The starting design was a nanobody set against a PIN domain-containing protein from Verrucomicrobiota. All structures and outcomes here were predicted by computation, and none was measured in an experiment.

Target sequence: MATYLADTNLLLRLADPASPQHPIATQALAGLLARSDEVYLTPQNFIEFWAVATRPVNANGFGWTSERTAKEVAELQERFPLLPDSPEIFTRWQELVKQLPIHGKRVHDARLVAVSQAHAMEHLITFNTSDFVAFGSVVSLIDPHSLVNAPGE

Starting nanobody: QVQLQESGGGLVQAGGSLRLSCAASGNIRHIIWQGWYRQAPGKERELVAGITFFGYKLYADSVKGRFTISRDNAKNTVYLQMNSLKPEDTAVYYCAVKLGYKTAPGEYSGYWGQGTQVTVSS

The predicted pose of the binder on its target:
Amino acid sequence: MATYLADTNLLLRLADPASPQHPIATQALAGLLARSDEVYLTPQNFIEFWAVATRPVNANGFGWTSERTAKEVAELQERFPLLPDSPEIFTRWQELVKQLPIHGKRVHDARLVAVSQAHAMEHLITFNTSDFVAFGSVVSLIDPHSLVNAPGE
Amino acid sequence: QVQLQESGGGLVQAGGSLRLSCAASGNIRHIIWQGWYRQAPGKERELVAGITFFGYKLYADSVKGRFTISRDNAKNTVYLQMNSLKPEDTAVYYCAVKLGYKTAPGEYSGYWGQGTQVTVSS
């Protein structure tokens, strides 16, 4: 039994049947559930999900209404446990961005690593492991592709 | 509290078929996983087949093409159709359900049935 914090891209691929990564996301999550592994979310996931879900399709969003997005987010909240925000997460995030050359959108990746540290998560599961390479010494990164075709035992 | 009732096991000759059922009752809101596992004497319990809340079906390699999982959401019942049975399929088969919310704060909730014996004779 292992604990996984999800990066938002896992949720986005799960919610998007047209994505080439959707089959991998569904299969990876099914494998974790079959093995009694635990998948956790954090408020950052929902904020980022909402941003992408309501963005126009021509800007690489889902083009969803706020009503539909609220329904989908509520279903995720009812199915996955939530790791809450805390002052410790901000302190850890500050240490990460001070010690590493973290710029632009990578500051959001650093915050997710800080959540993982504050809640002692064993793994961070993401399709974008290359975006997290600077954090490899402080977080265990799992690519969903590495979980495909490994049925739970 | 969730209760699981398996049925449909028994004795069958090799090449035969059985259909297992698992009915869930009680506080079953927010099921995220429903699965069948089996345990032969002296072996560890292993996944046979399962279905996620979003409908993805996962099968162990040893049963692909022979077993089919299905779900009736109105009855909260999961079925395992087992065709082309082999003696190595002999085991106690367990239904399992996982809820997304934990029964105590901070823990996932998993529930197991009592098991049903499947015996495949040569």

Residues are numbered sequentially along each chain, without an antibody numbering scheme. The nanobody's CDR2 and nearby framework lay along the target helix spanning Thr26 to Ala34. CDR1 bridged that helix and the target's Glu78 and Arg79, while CDR3 reached the target's Glu38 to Tyr40 strand and Pro81. Each step changed the parent sequence, meaning the best nanobody so far.

## Step 1

With valine in place of His30 and arginine in place of Tyr56, predicted binding was far weaker. In the parent, His30 had hydrogen-bonded to the target's Glu78, and Tyr56 had rested on the target's Thr26, Gln27 and Ala30. The variant could not be placed reliably, so its contacts offered no explanation.

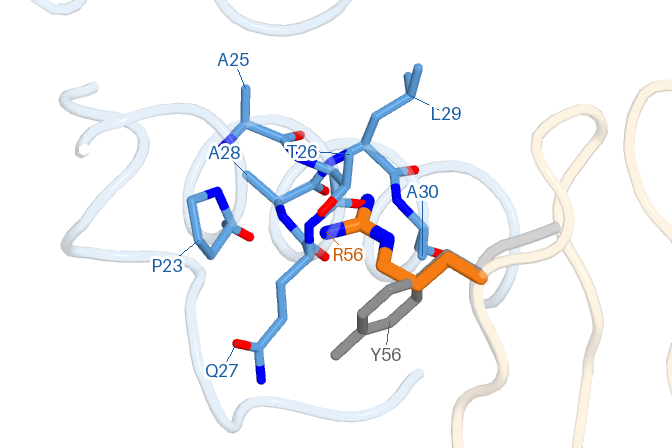
Arginine in place of Tyr56, overlaid on the parent's pose near target Thr26, Gln27 and Ala30, with the old side chain gray, the new orange and the target blue. These views use one predicted model apiece and draw its polar contacts as dashes; the text follows the consensus of the predictions, so the two can differ.

## Step 2

Glycine in place of Phe54, with glutamine in place of Gly100, gave a predicted loss. Gln100 hydrogen-bonded to the target backbone at Gln77, Glu78 and Phe80, but Gly54 gave up the ring's packing on the target's Leu14, Thr26 and Leu29. Uncovering that largely nonpolar patch may have outweighed the new bonds.

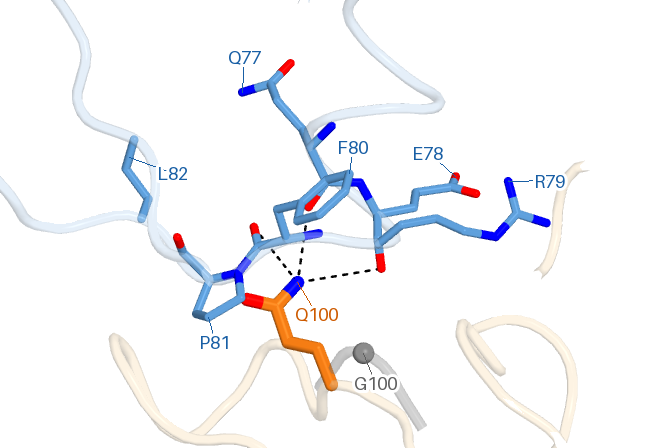
Glutamine in place of Gly100, beside target Gln77 to Leu82.

## Step 3

Tryptophan in place of both Phe53 and Tyr108 was predicted to be beneficial, and both changes were carried forward. Trp53 kept the target's Arg79 and Phe80 and added its Leu29 and Leu33, spanning two hydrophobic surfaces. Trp108 only grazed the target's Glu38, losing the tyrosine's packing and its bond to the target's Val39 backbone. The contacts pointed toward Trp53, though neither change was tested alone.

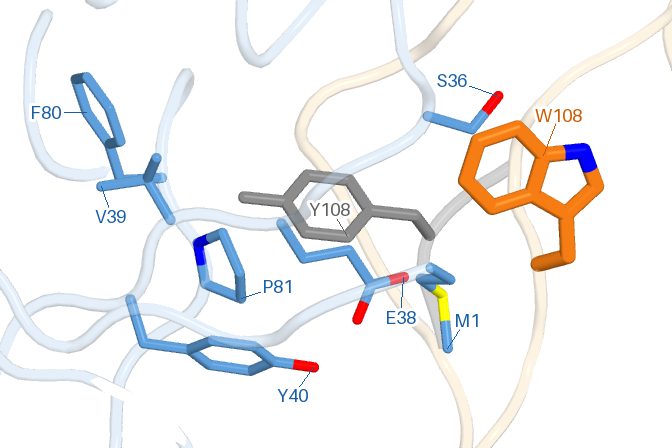
Tryptophan in place of Tyr108, near target Glu38, Val39 and Pro81.

## Step 4

A large predicted loss followed isoleucine in place of Tyr56 and phenylalanine in place of Leu58. Ile56 kept the target's Ala30 but lost its Gln27, and Phe58 shifted from that alanine to the target's Ala34 and Gly152. The nanobody's Tyr37 also lost its bond to the target's Ala34 backbone, suggesting a disturbed fit along the helix.

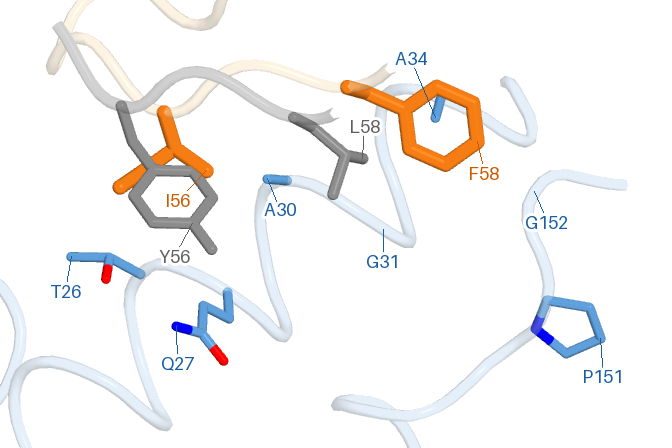
Isoleucine in place of Tyr56 and phenylalanine in place of Leu58, near target Gln27, Ala30 and Ala34.

## Step 5

Leucine in place of Gly100 and serine in place of Glu107 scored above the parent sequence and joined it. Where glycine had offered almost nothing, Leu100 packed on the target's Arg79, Phe80 and Pro81. Ser107 made little contact but removed a negative charge near the target's Glu38. Either could have helped, as could new bonds from the nanobody's Lys98 and Trp108 to the target backbone.

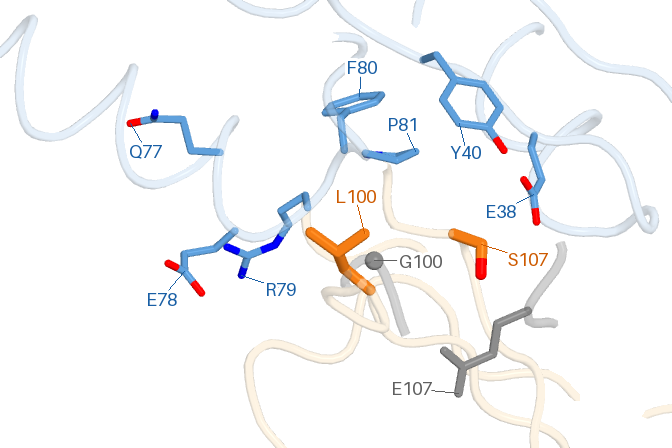
Leucine in place of Gly100 and serine in place of Glu107, near target Glu38, Phe80 and Pro81.

## Step 6

Arginine in place of both His30 and Ile31 was predicted to be neutral, and the parent stayed. Arg30 traded packing for a salt bridge with the target's Glu78, while Arg31 bonded through its backbone to the target's Arg79. Charge pairing may have earned little because water competes for such groups.

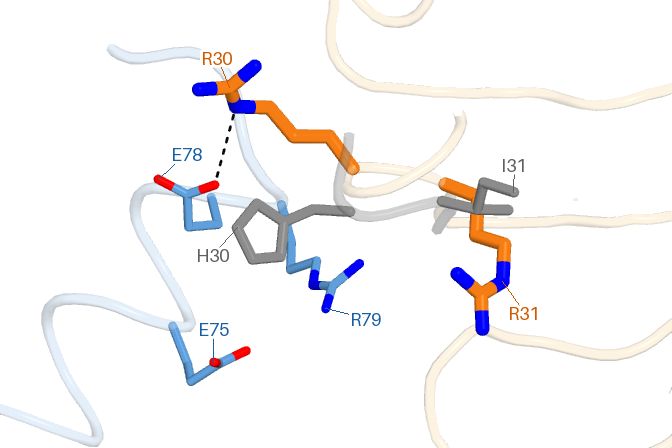
Arginine in place of His30 and Ile31, beside target Glu78 and Arg79.

## Step 7

Predicted binding weakened with arginine in place of Leu58 and phenylalanine in place of Leu100. Arg58 kept the target's Ala30, reached its Gly31 and bonded to its Ala150 backbone. Phe100 added the target's Glu78 to the leucine's partners. These extra contacts did not explain the loss, although a charged group might sit poorly against small nonpolar residues.

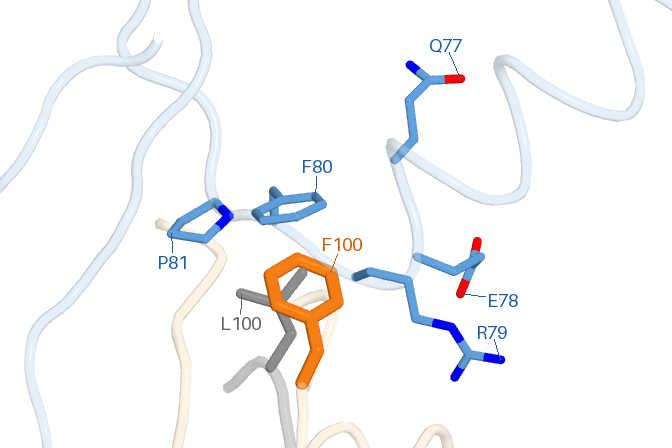
Phenylalanine in place of Leu100, against target Glu78 to Pro81.

## Step 8

Proline in place of Ile32, with isoleucine in place of Leu58, was predicted to be deleterious. Pro32 held the target's Arg79 but lost its Leu33. Ile58 left the target's Ala30 and merely brushed its Gly31. Both changes thinned the packing on the helix, a plausible cause.

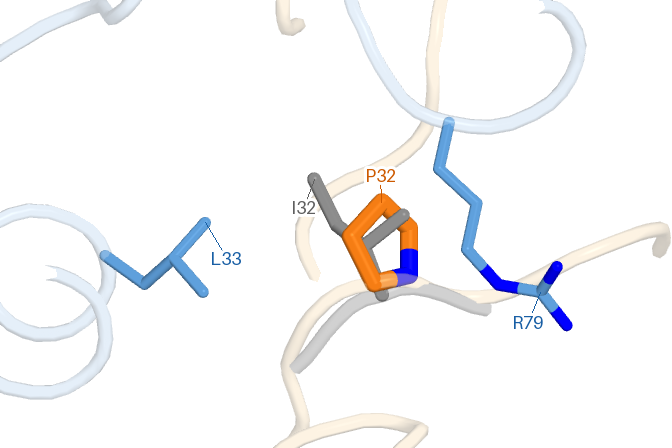
Proline in place of Ile32, near target Leu33 and Arg79.

## Step 9

Leucine in place of Ile31 and alanine in place of Tyr56 were predicted to be tolerated, but were not kept. Position 31 remained at the fringe of the target's Arg79. Ala56 lost the ring's packing on the target's Thr26, Gln27 and Ala30, while the nanobody's Trp33 picked up that alanine. The ring therefore appeared dispensable here.

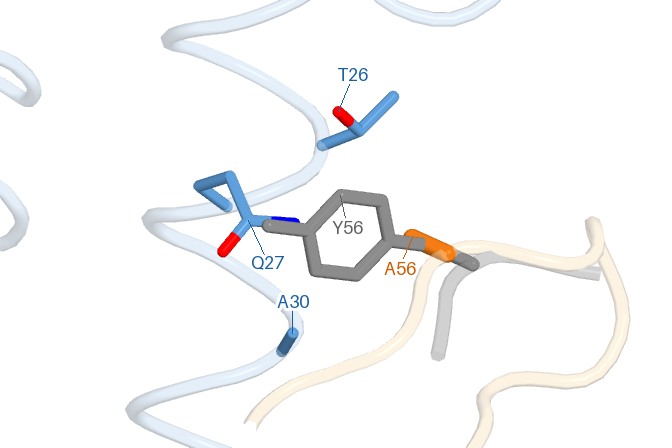
Alanine in place of Tyr56, near target Thr26, Gln27 and Ala30.

## Step 10

Histidine in place of Trp53 and lysine in place of Leu100 scored far below the parent sequence. The smaller, more polar His53 retained only the target's Arg79, losing its Leu29, Leu33 and Phe80. Lys100 kept the leucine's partners and bonded to the target's Gln77 backbone. Lost hydrophobic cover seemed the likelier cause, though a positive charge near the target's Arg79 could have contributed.

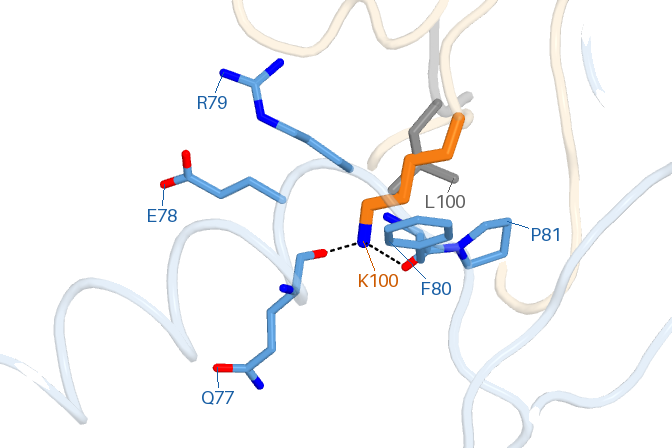
Lysine in place of Leu100, beside target Gln77 to Pro81.

## Step 11

Methionine in place of Leu100 and isoleucine in place of Pro105 left predicted binding about level, so the parent stood. Met100 covered the same target patch plus Glu78, as a flexible nonpolar chain might. Ile105, where proline had made scant contact, packed on the target's Tyr40 and Pro84 and formed a backbone bond with its Leu82, without evident benefit.

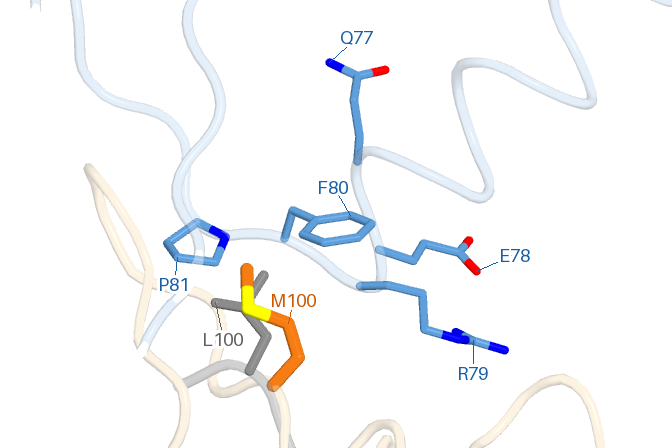
Methionine in place of Leu100, against target Glu78 to Pro81.

## Step 12

Valine in place of Ile32 and glutamine in place of Gly106 brought a predicted gain and were carried forward. The shorter Val32 preserved packing on the target's Leu33 and Arg79. Gln106 turned a glancing contact into packing on the target's Pro81 and a hydrogen bond to its Leu82 backbone. That anchor may have helped, as may bonds gained from the nanobody's His30 and Ile31 to the target's Glu78 and Arg79.

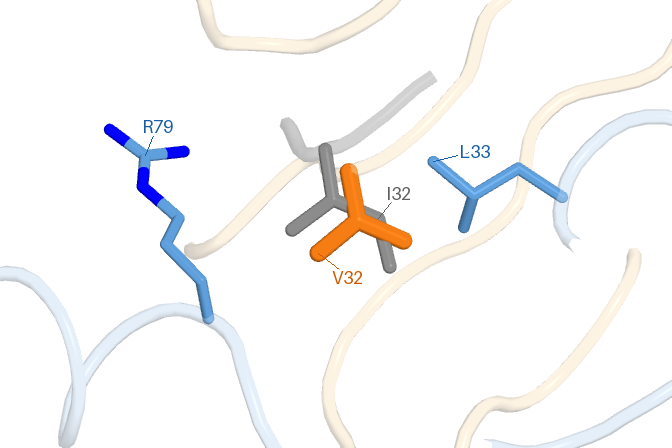
Valine in place of Ile32, beside target Leu33 and Arg79.

## Step 13

Asparagine in place of His30, with arginine in place of Lys102, was predicted to be neutral and was not adopted. Asn30 kept the hydrogen bond to the target's Glu78 and added one to its backbone. Arg102 preserved the salt bridge that the lysine by then made with the same glutamate, so both changes conserved the existing chemistry.

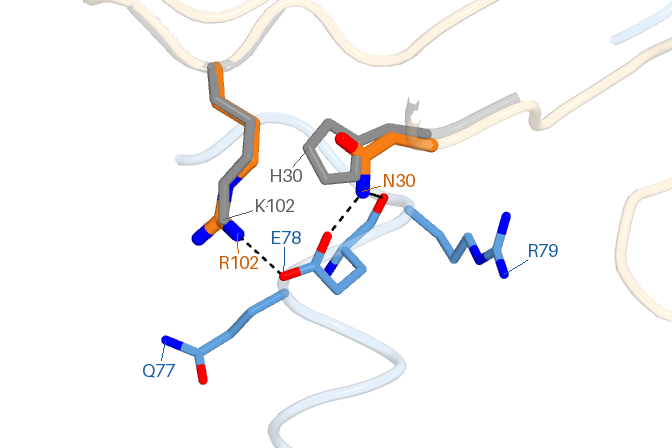
Asparagine in place of His30 and arginine in place of Lys102, around target Glu78.

## Step 14

With valine in place of Ile31 and phenylalanine in place of Tyr56, the variant scored level with the parent, which was retained. Val31 kept its bond to the target's Arg79, made through the backbone. Phe56 packed on the target's Gln27 and Ala30 and added its Thr26, suggesting that the tyrosine hydroxyl mattered little.

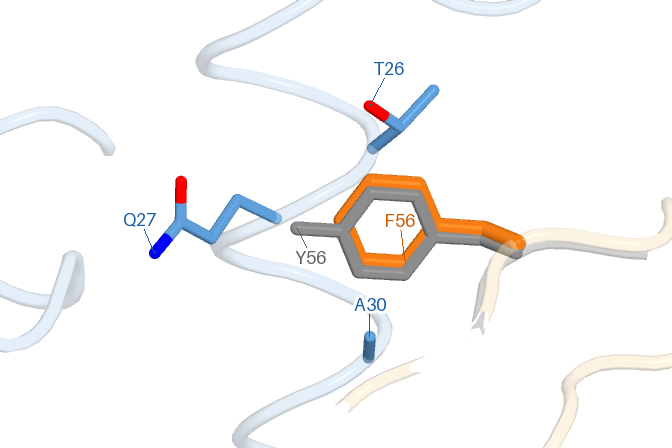
Phenylalanine in place of Tyr56, against target Thr26, Gln27 and Ala30.

## Step 15

Phenylalanine in place of Tyr56 and arginine in place of Lys102 gave neither a predicted gain nor a loss, leaving the parent unchanged. Phe56 packed as in step 14. This time Arg102 only skimmed the target's Gln77 and Glu78, so the lysine's salt bridge seemed inessential.

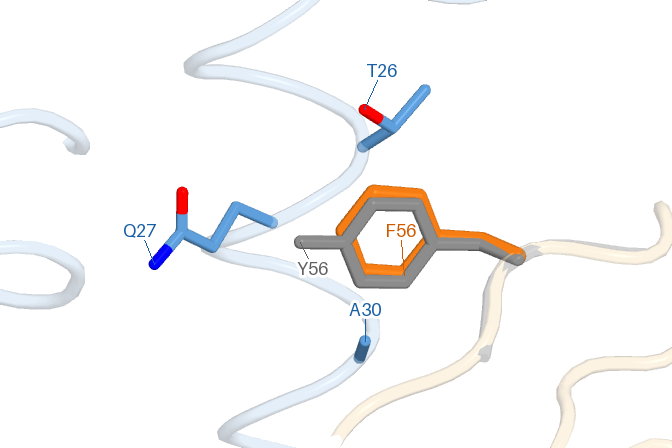
Phenylalanine in place of Tyr56, beside target Thr26, Gln27 and Ala30.

## Step 16

Asparagine in place of His30 and phenylalanine in place of Tyr56 were predicted to be tolerated, without displacing the parent. Asn30 again bonded to the target's Glu78 and its backbone, and Phe56 again extended the ring's packing to the target's Thr26. Both apparently filled the old roles equally well.

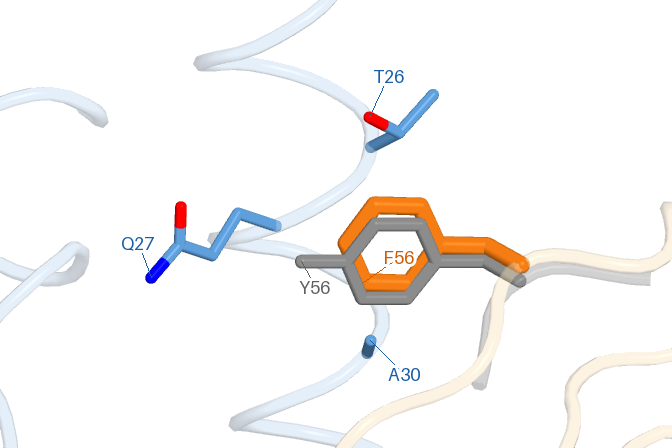
Phenylalanine in place of Tyr56, near target Thr26, Gln27 and Ala30.

## Step 17

Glycine in place of Tyr56, with valine in place of Leu100, was predicted to be damaging. Gly56 lost contact with the target, and the shorter Val100 no longer reached the target's Glu78. The nanobody's Thr52 and Trp53 also came off the target's Leu33. Since alanine had been tolerated at position 56, glycine's flexibility or valine's shorter reach seemed likelier causes than the missing ring.

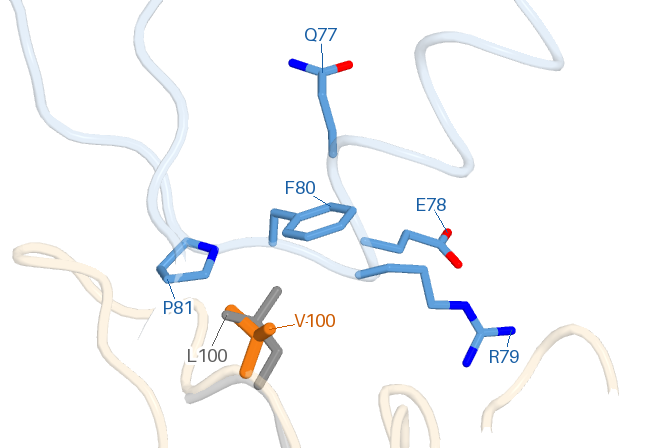
Valine in place of Leu100, beside target Glu78 to Pro81.

## Step 18

Predicted binding hardly moved with threonine in place of Arg29 and valine in place of Ile31, and neither was kept. Position 29 had no lasting target contact before or after, and Val31 preserved the backbone bond to the target's Arg79. Neither side chain appeared to carry the interface.

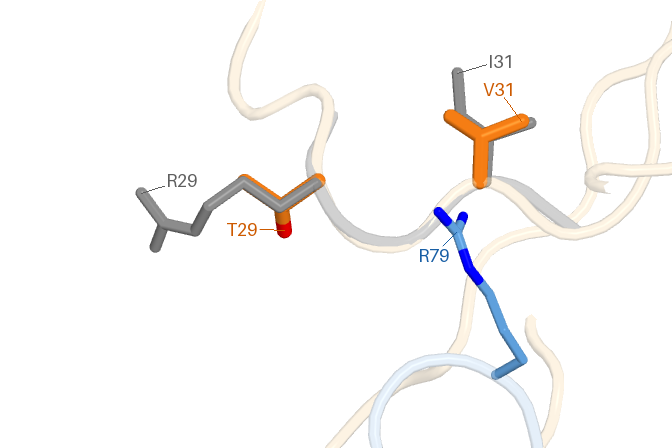
Threonine in place of Arg29 and valine in place of Ile31, near target Arg79.

## The resulting design

The best design came from step 12 and carried Val32, Trp53, Leu100, Gln106, Ser107 and Trp108. Its predicted binding was far stronger than the start's, with a confidently modelled interface. Its Trp108, initially peripheral, now packed on the target's Leu33, Glu38, Val39, Phe80 and Pro81.

Final nanobody: QVQLQESGGGLVQAGGSLRLSCAASGNIRHIVWQGWYRQAPGKERELVAGITWFGYKLYADSVKGRFTISRDNAKNTVYLQMNSLKPEDTAVYYCAVKLLYKTAPQSWSGYWGQGTQVTVSS

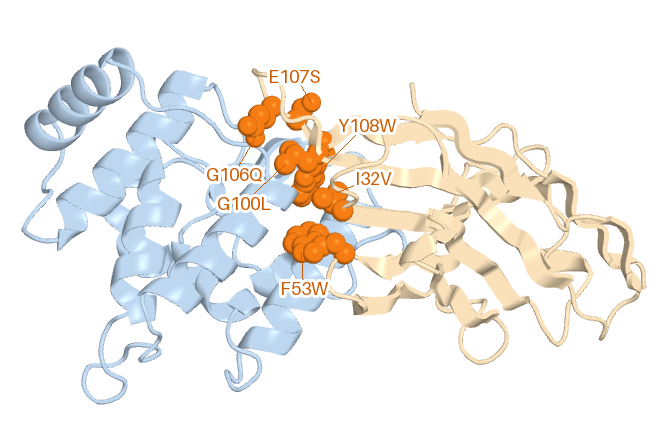
The final complex, with the target pale blue, the nanobody pale orange and side chains that differ from the start as orange spheres.

The predictions favored hydrophobic cover over the target's Leu29, Ala30, Leu33, Phe80 and Pro81. On the nanobody, that meant tryptophan at 53 and 108, phenylalanine at 54, leucine at 58, valine or isoleucine at 32, and leucine or methionine at 100. Around this core they favored hydrogen bonds to the target backbone from the nanobody's Tyr37, Lys98 and Gln106, with a small uncharged residue at 107. Nanobody positions 29 and 31 tolerated the changes tried, 30 accepted several polar partners for the target's Glu78, and 56 accepted an aromatic ring or alanine.

Predicted losses accompanied shrinking the nanobody's rings at 53 or 54, replacing its Leu58, proline at 32, and glycine, isoleucine or arginine at 56. Because changes always came in pairs, these warnings remain inferences. Extra contacts or salt bridges did not reliably improve predicted binding, and the predictions favored keeping the hydrophobic core intact.